# Nanobody substitutions against a tail fiber assembly protein

The target is a tail fiber assembly protein, possibly just one domain of it. Its site combines helices, strands and loops, and the binder is a 120-residue nanobody. Every structure and outcome here is a computer prediction, and none is a laboratory measurement.

Target: MQLSFFNFTEYNPQRTAETLPLIKQGVVFIKDNNGNDWRKLAKELAKNKELVHYIVVDKYNAVAAYANDPTLLFPVNCDLYIVESVPVDKFADCYYEWSYVNGKFVKHSELQKVIAEERLQEEQAWVEGQLDTEEDEERIIALHKFRADLLLLVMSDAPHIDWPVRP

Starting binder: QVQLVETGGGLVQAGGSLRLSCAASGNISSIIFMGWFRQAPGKQRELVAAISNAGFTKYADSVKGRFTISRDNTKGSVYLQMNSLKPEDTAVYYCAAEPGFFISLEFAYWGRGTQVTVSS

Folding the sequences together gives this model.
């Protein structure tokens, strides 16, 4: 069984005996990038009576929705994943608190902190490289100030960090 | 930014039928779920039926086979056809709407409610 479905977008279905009543009712039709219609897909997925975890992941990798019953989801402009487990009990209540990246759940605040820590390491490596070869006295002073300013940053403030500008 | 107005409540004899209507106005294009809840005196409010903009429905066990929810997504209207009514169905019925992705059936917008009374 396919475990992921990507990029559901709205579409206008062919007008047939099956679709005409739904179109008349104003049903919104979406399909993934392989042409799988959501109504048909969700009905097929719902036949599985075992506990199954469905997550809706937006284009920024945030988990937008979760259900055991896929008919409670509407993954427009999102991806759908079937996952073996979720990171916490009552995950349905964790609206936009988690990201799903490379098959792993990362709490949203933790992800922003990790990104900021990686940038800090890059900036520290850059300034040390500059200081190794710089000969201009005024620029050396500016590089030392930049390095000192980096040490004052608080990574738990991510993403609201006031990054110093490279001299 | 969404207003909901219920109509169609009233008094009916057991075994009879009623049709509730709810009209949404405002920013209705963002609504993903609409539904009906009810609250009897001294009891907690409970879901009766919900319908998504994809047309999927959910019903409380106590009303399956008797009640039918339907929706016109372009008008922002939702309807509840109630057949084979029982005195236990007596309650204030509330229309509700949810604009976001939602899976716990907690709704952001609510109507003022309409009384349904089923006499024996």
């Amino acid at each position: 069984m396919q475990l992921s479905f990507f990029n559901f977008t709205e579409y206008n279905p062919q007008r047939t005996a099956e679709t005409l009543p739904l179109i008349k009712q104003g049903v919104v039709f979406i399909k993934d990038n392989n042409g799988n219609d959501w109504r048909k897909l969700a009905k097929e997925l719902a036949k599985n009576k075992e506990l199954v975890h469905y997550i809706v992941v937006d284009k920024y990798n945030a988990v937008a929705a979760y259900a055991n019953d896929p008919t409670l989801l509407f993954p427009v402009n999102c991806d759908l994943y079937i996952v073996e487990s979720v990171p916490v009990d009552k995950f349905a209540d964790c609206y936009y608190e988690w990201s799903y990246v490379n098959g792993k759940f990362v709490k949203h605040s933790e992800l922003q902190k990790v990104i900021a820590e990686e940038r800090l390491q890059e900036e520290q490596a850059w300034v040390e490289g500059q200081l190794d070869t710089e000969e201009d006295e005024e620029r050396i002073i500016a590089l030392h100030k930049f390095r000192a300013d980096l040490l004052l940053l608080v990574m738990s403030d991510a993403p609201h960090i006031d990054w110093p500008v490279r001299p | 930014q969404v207003q909901l107005v219920e109509t169609g409540g009233g008094l009916v004899q057991a075994g009879g039928s009623l049709r509730l209507s709810c009209a949404a106005s405002g920013n209705i294009s963002s609504i993903i779920f609409m539904g009906w809840f009810r609250q009897a005196p001294g009891k907690q409010r409970e879901l009766v039926a919900a319908i998504s903009n994809a047309g999927f429905t959910k019903y409380a066990d106590s009303v399956k086979g008797r009640f039918t929810i339907s929706r016109d997504n372009t008008k922002g209207s939702v309807y509840l056809q109630m057949n084979s009514l029982k005195p236990e169905d007596t309650a204030v019925y509330y229309c509700a709407a949810e604009p976001g992705f939602f899976i716990s059936l907690e709704f952001a917008y609510w109507g003022r409610g309409t009384q349904v009374t089923v006499s024996s």

Numbering is sequential along each chain. Initially, the binder's CDR1 and CDR2 loops lie against target Leu72 and Phe74, CDR2 also meets the helix bearing target Arg39, and CDR3 reaches the strand at target Ala65. Each mutant is made from and compared with the template, the best design so far.

## Mutant 1

Q: What does Ala54 to Arg do in CDR2?

A: The modelled interface deteriorates sharply, and no reliable pose emerges. Ala54 rests on target Phe74 and hydrogen-bonds through its backbone to target Arg39. A positive charge probably suits neither neighbour.

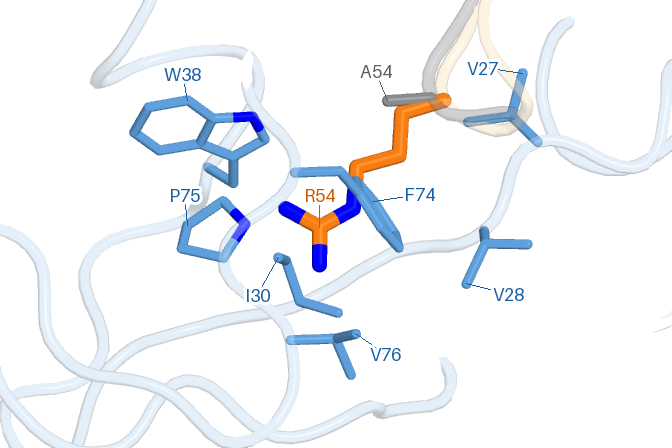
Ala54 to Arg on the template's pose, near target Val27, Trp38 and Phe74, with the old side chain gray, the new orange and target residues blue. Throughout, dashed lines are the polar contacts of just the one model drawn; a bond that most other predictions lack is treated as absent in the text.

## Mutant 2

Q: How does Ala54 to Ile fare?

A: The modelled interface holds about level, so the template stays. Isoleucine keeps alanine's contacts and adds packing on target Val27 and Arg39. Losses elsewhere, including binder Asn53's backbone bond to target Val28, may cancel that gain.

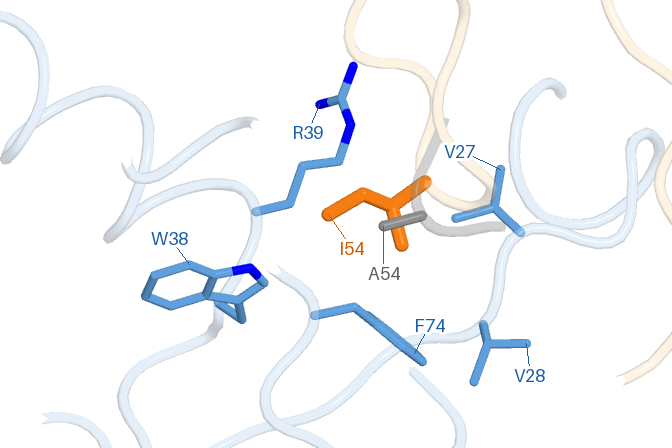
Ala54 to Ile beside target Val27, Arg39 and Phe74.

## Mutant 3

Q: What comes of Ile103 to Leu in CDR3?

A: The score is essentially unchanged, and the template remains. Leucine retains target Ala65 and Tyr66 but trades Ala67 and Leu73 for Ala92, apparently an even hydrophobic exchange.

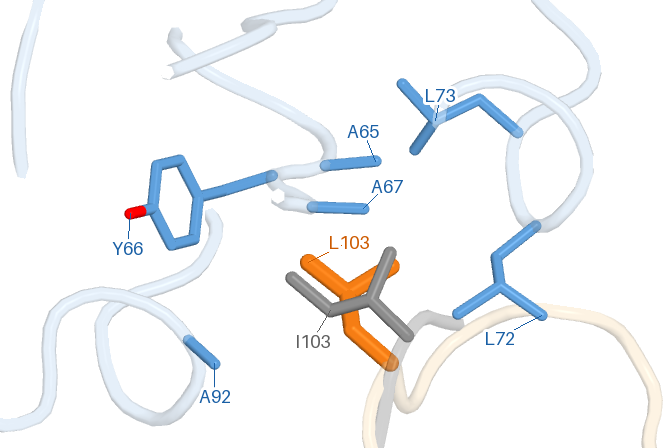
Ile103 to Leu near target Ala65, Tyr66 and Ala92.

## Mutant 4

Q: What about Phe101 to Leu in CDR3?

A: The modelled interface improves, and this becomes the template. Phenylalanine only grazes the target, whereas Leu101 forms a backbone-to-backbone hydrogen bond with target Phe74. Binder Phe102 gains target Ala65 and binder Lys58 gains target Leu72, though binder Ile103 loses target Leu73. The smaller side chain may let the loop settle.

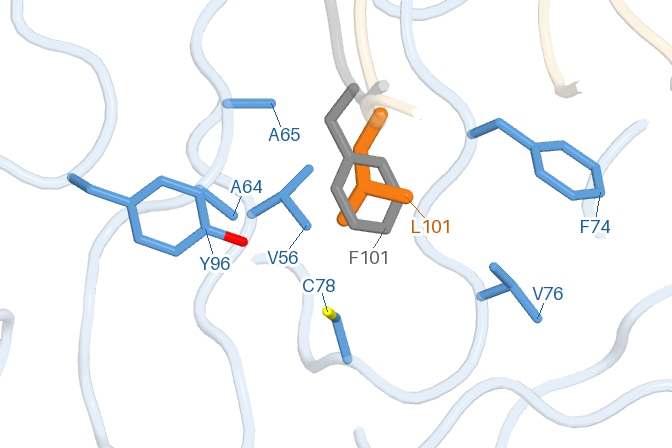
Phe101 to Leu near target Ala65, Phe74 and Tyr96.

## Mutant 5

Q: What follows from Asn53 to Leu in CDR2?

A: By the score, this mutant is far inferior and has no dependable pose. Asn53 shares a backbone hydrogen bond with target Val28 and lies against it and target Phe74. Its polar side chain may support the loop's shape as leucine cannot.

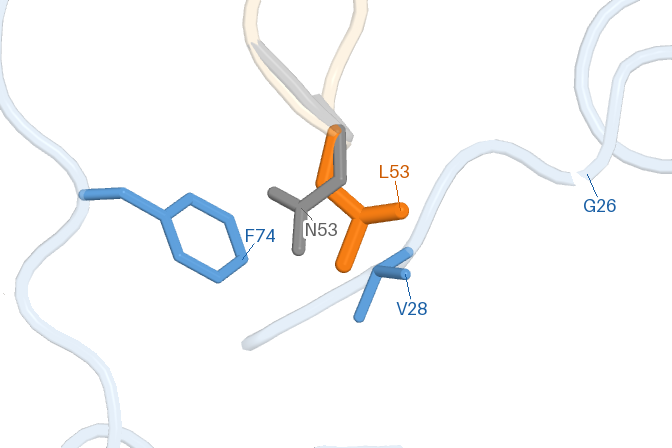
Asn53 to Leu on the template's pose, near target Gly26, Val28 and Phe74.

## Mutant 6

Q: How does Ile103 to Leu behave alongside Leu101?

A: The modelled interface deteriorates. Isoleucine now packs on target Leu72, while leucine makes only glancing contacts. The gains at binder Lys58, Leu101 and Phe102 disappear too, suggesting that this substitution's effect depends on the surrounding loop.

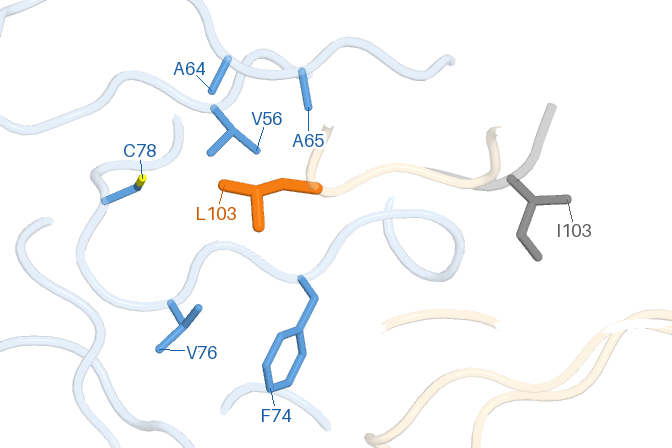
Ile103 to Leu, with the template laid onto the mutant's pose, near target Ala65, Phe74 and Val76.

## Mutant 7

Q: What happens with Phe56 to Ile in CDR2 plus Leu101 to Pro?

A: The pair is far inferior by the score, with no trustworthy pose. Phe56 normally covers target Arg39, Ala42, Lys43 and Thr71, and isoleucine lacks its flat ring. Proline has no backbone NH, which could disrupt pairing with target Phe74. Either substitution might be responsible.

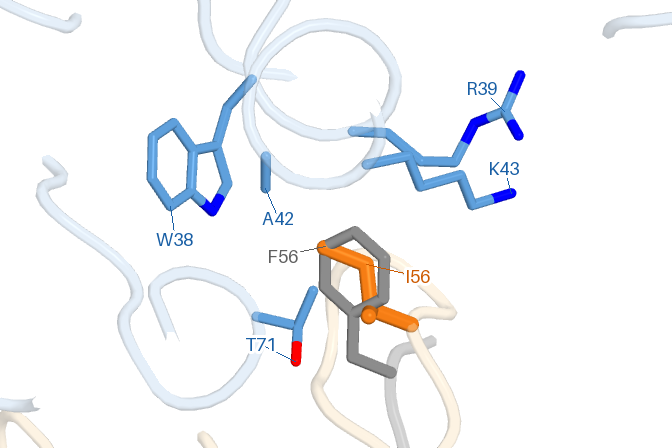
Phe56 to Ile near target Arg39, Ala42, Lys43 and Thr71.

## Mutant 8

Q: What does Phe56 to Asn do?

A: The modelled interface deteriorates greatly, leaving the pose uncertain. A small polar side chain probably cannot replace the ring against target Ala42 and the hydrocarbon stems of target Arg39 and Lys43.

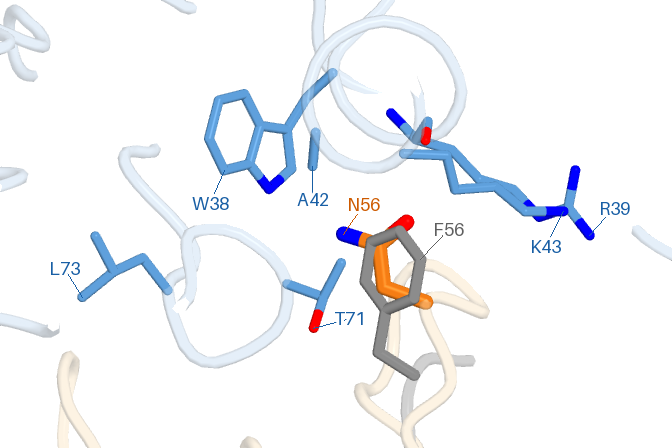
Asn replacing Phe56 near target Arg39, Ala42 and Lys43.

## Mutant 9

Q: How does Phe33 to Leu fare in CDR1?

A: The score barely moves, and the template stands. Phe33 contacts target Leu72 and Leu73, but the mutant adopts a different pose, with Leu33 on target Ala148 and Leu152. The tie therefore says little about leucine at the original site.

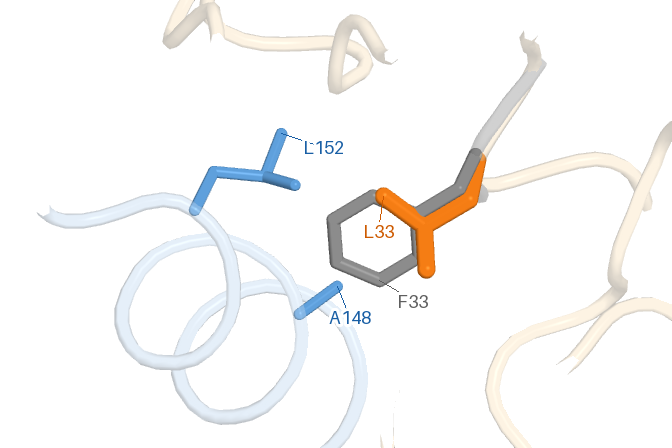
Phe33 to Leu, with the template laid onto the mutant's pose, near target Ala148 and Leu152.

## Mutant 10

Q: What results from Phe33 to Met with Phe102 to Ile in CDR3?

A: The modelled interface deteriorates severely, and no convincing pose forms. The pair removes one ring from target Leu72 and Leu73 and another from target Ala65 and Tyr95. Their separate effects are unknown.

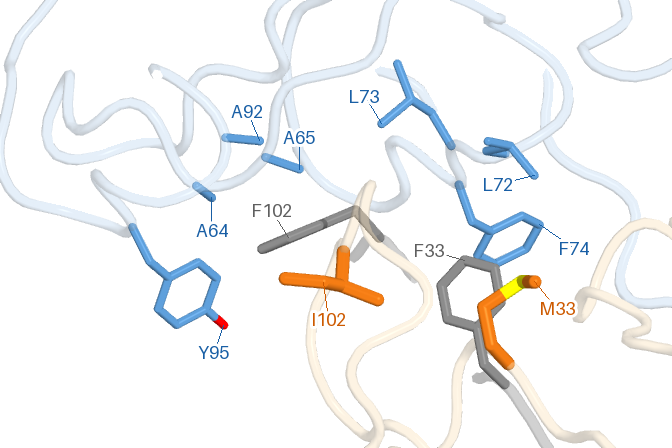
Phe33 to Met and Phe102 to Ile near target Ala65, Leu72, Leu73 and Tyr95.

## Mutant 11

Q: What does Phe102 to Val do?

A: This mutant is far superior by the score and becomes the template, carrying Leu101 forward. Valine keeps target Ala65 and Tyr95 and adds target Leu72 and Leu73. A compact hydrophobic side chain seems to nestle where a ring fits less well.

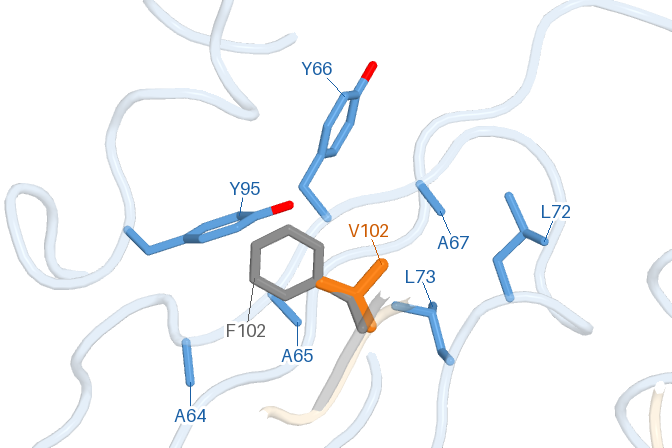
Phe102 to Val among target Ala65, Leu72, Leu73 and Tyr95.

## Mutant 12

Q: What comes of Asn53 to Phe?

A: The result is inferior by the score. Phenylalanine preserves the backbone bond to target Val28 and the packing on target Val28 and Phe74, and binder Phe33 even gains target Phe74. The contacts do not explain the decline.

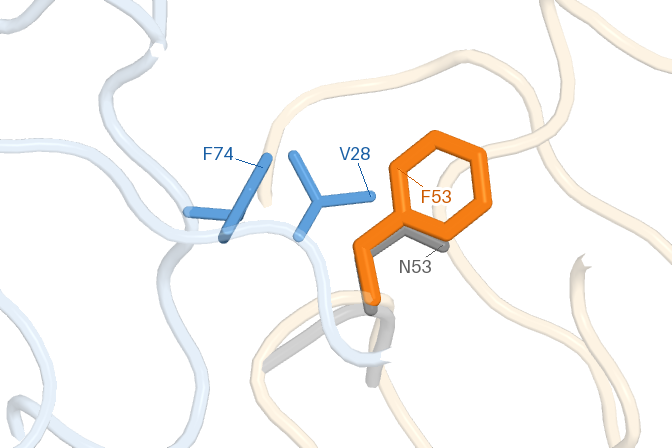
Asn53 to Phe beside target Val28 and Phe74.

## Mutant 13

Q: What happens when Pro99 to Thr accompanies Ile103 to Leu in CDR3?

A: The modelled interface improves, and both substitutions enter the template. Neither residue at binder position 99 contacts the target steadily. Both residues at 103 pack on target Leu72 and bond to its backbone, while binder Phe33 loses target Leu73. These contacts leave the gain unexplained, and neither substitution can take the credit alone.

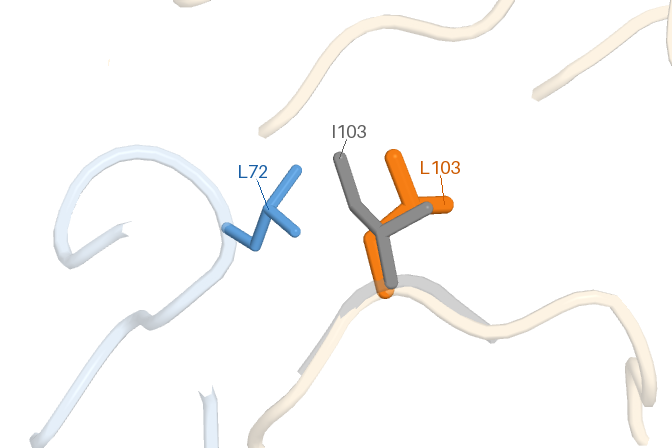
Ile103 to Leu beside target Leu72.

## Mutant 14

Q: How do Asn53 to Trp and Val102 to Tyr fare together?

A: By the score, they are far inferior. Trp53 keeps asparagine's contacts, Tyr102 keeps valine's and adds target Tyr95, and binder framework residue Arg71 gains a hydrogen bond to target Gly26. Either bulky ring may strain the fit, though the contacts do not show it.

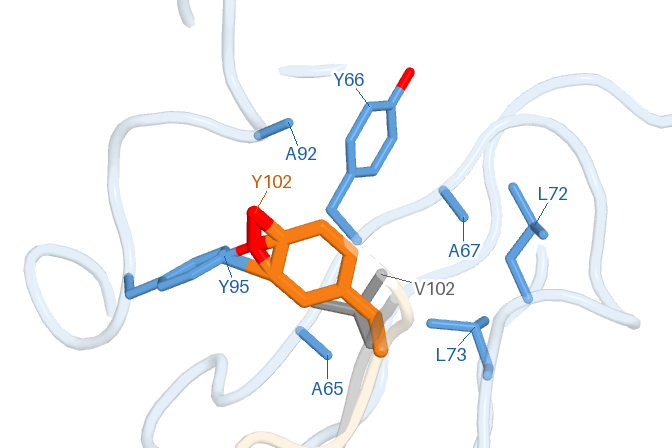
Val102 to Tyr near target Ala65, Leu72, Leu73 and Tyr95.

## Mutant 15

Q: What does Phe56 to Trp do?

A: The modelled interface deteriorates markedly. Tryptophan keeps target Lys43 and Thr71 but loses Arg39 and Ala42, suggesting that this helix face suits phenylalanine's particular shape.

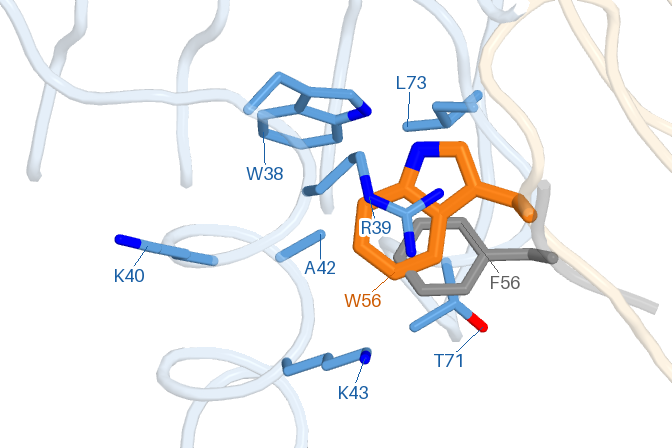
Phe56 to Trp near target Arg39, Ala42, Lys43 and Thr71.

## What the target wants

The best design is mutant 13, carrying Pro99 to Thr, Phe101 to Leu, Phe102 to Val and Ile103 to Leu. Its modelled interface is confidently predicted and far superior to the starting one.

Final binder: QVQLVETGGGLVQAGGSLRLSCAASGNISSIIFMGWFRQAPGKQRELVAAISNAGFTKYADSVKGRFTISRDNTKGSVYLQMNSLKPEDTAVYYCAAETGLVLSLEFAYWGRGTQVTVSS

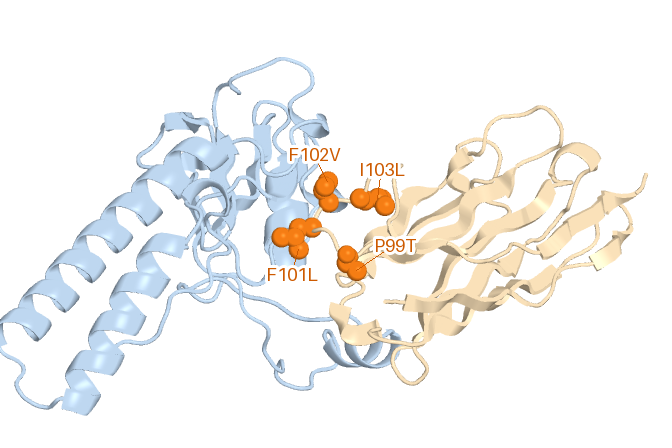
The final complex, with the target pale blue, the binder pale orange and the side chains that differ from the start as orange spheres.

In CDR3, the predictions favor aliphatic side chains: Leu101 and Leu103 pair their backbones with target Phe74 and Leu72, while compact Val102 packs on target Ala65, Leu72 and Leu73. Leu103 is favored only in the company of Thr99 and Val102. In CDR1, hydrophobic Ile32 and Phe33 rest on target Phe74 and Leu72.

In CDR2, the predictions favor polar Asn53 beside target Val28, an uncharged residue such as alanine at 54, and phenylalanine at 56 against the Arg39 helix. They argue against bulky hydrophobic residues at binder position 53, arginine at 54, phenylalanine at 101 or 102, and either asparagine or tryptophan at 56.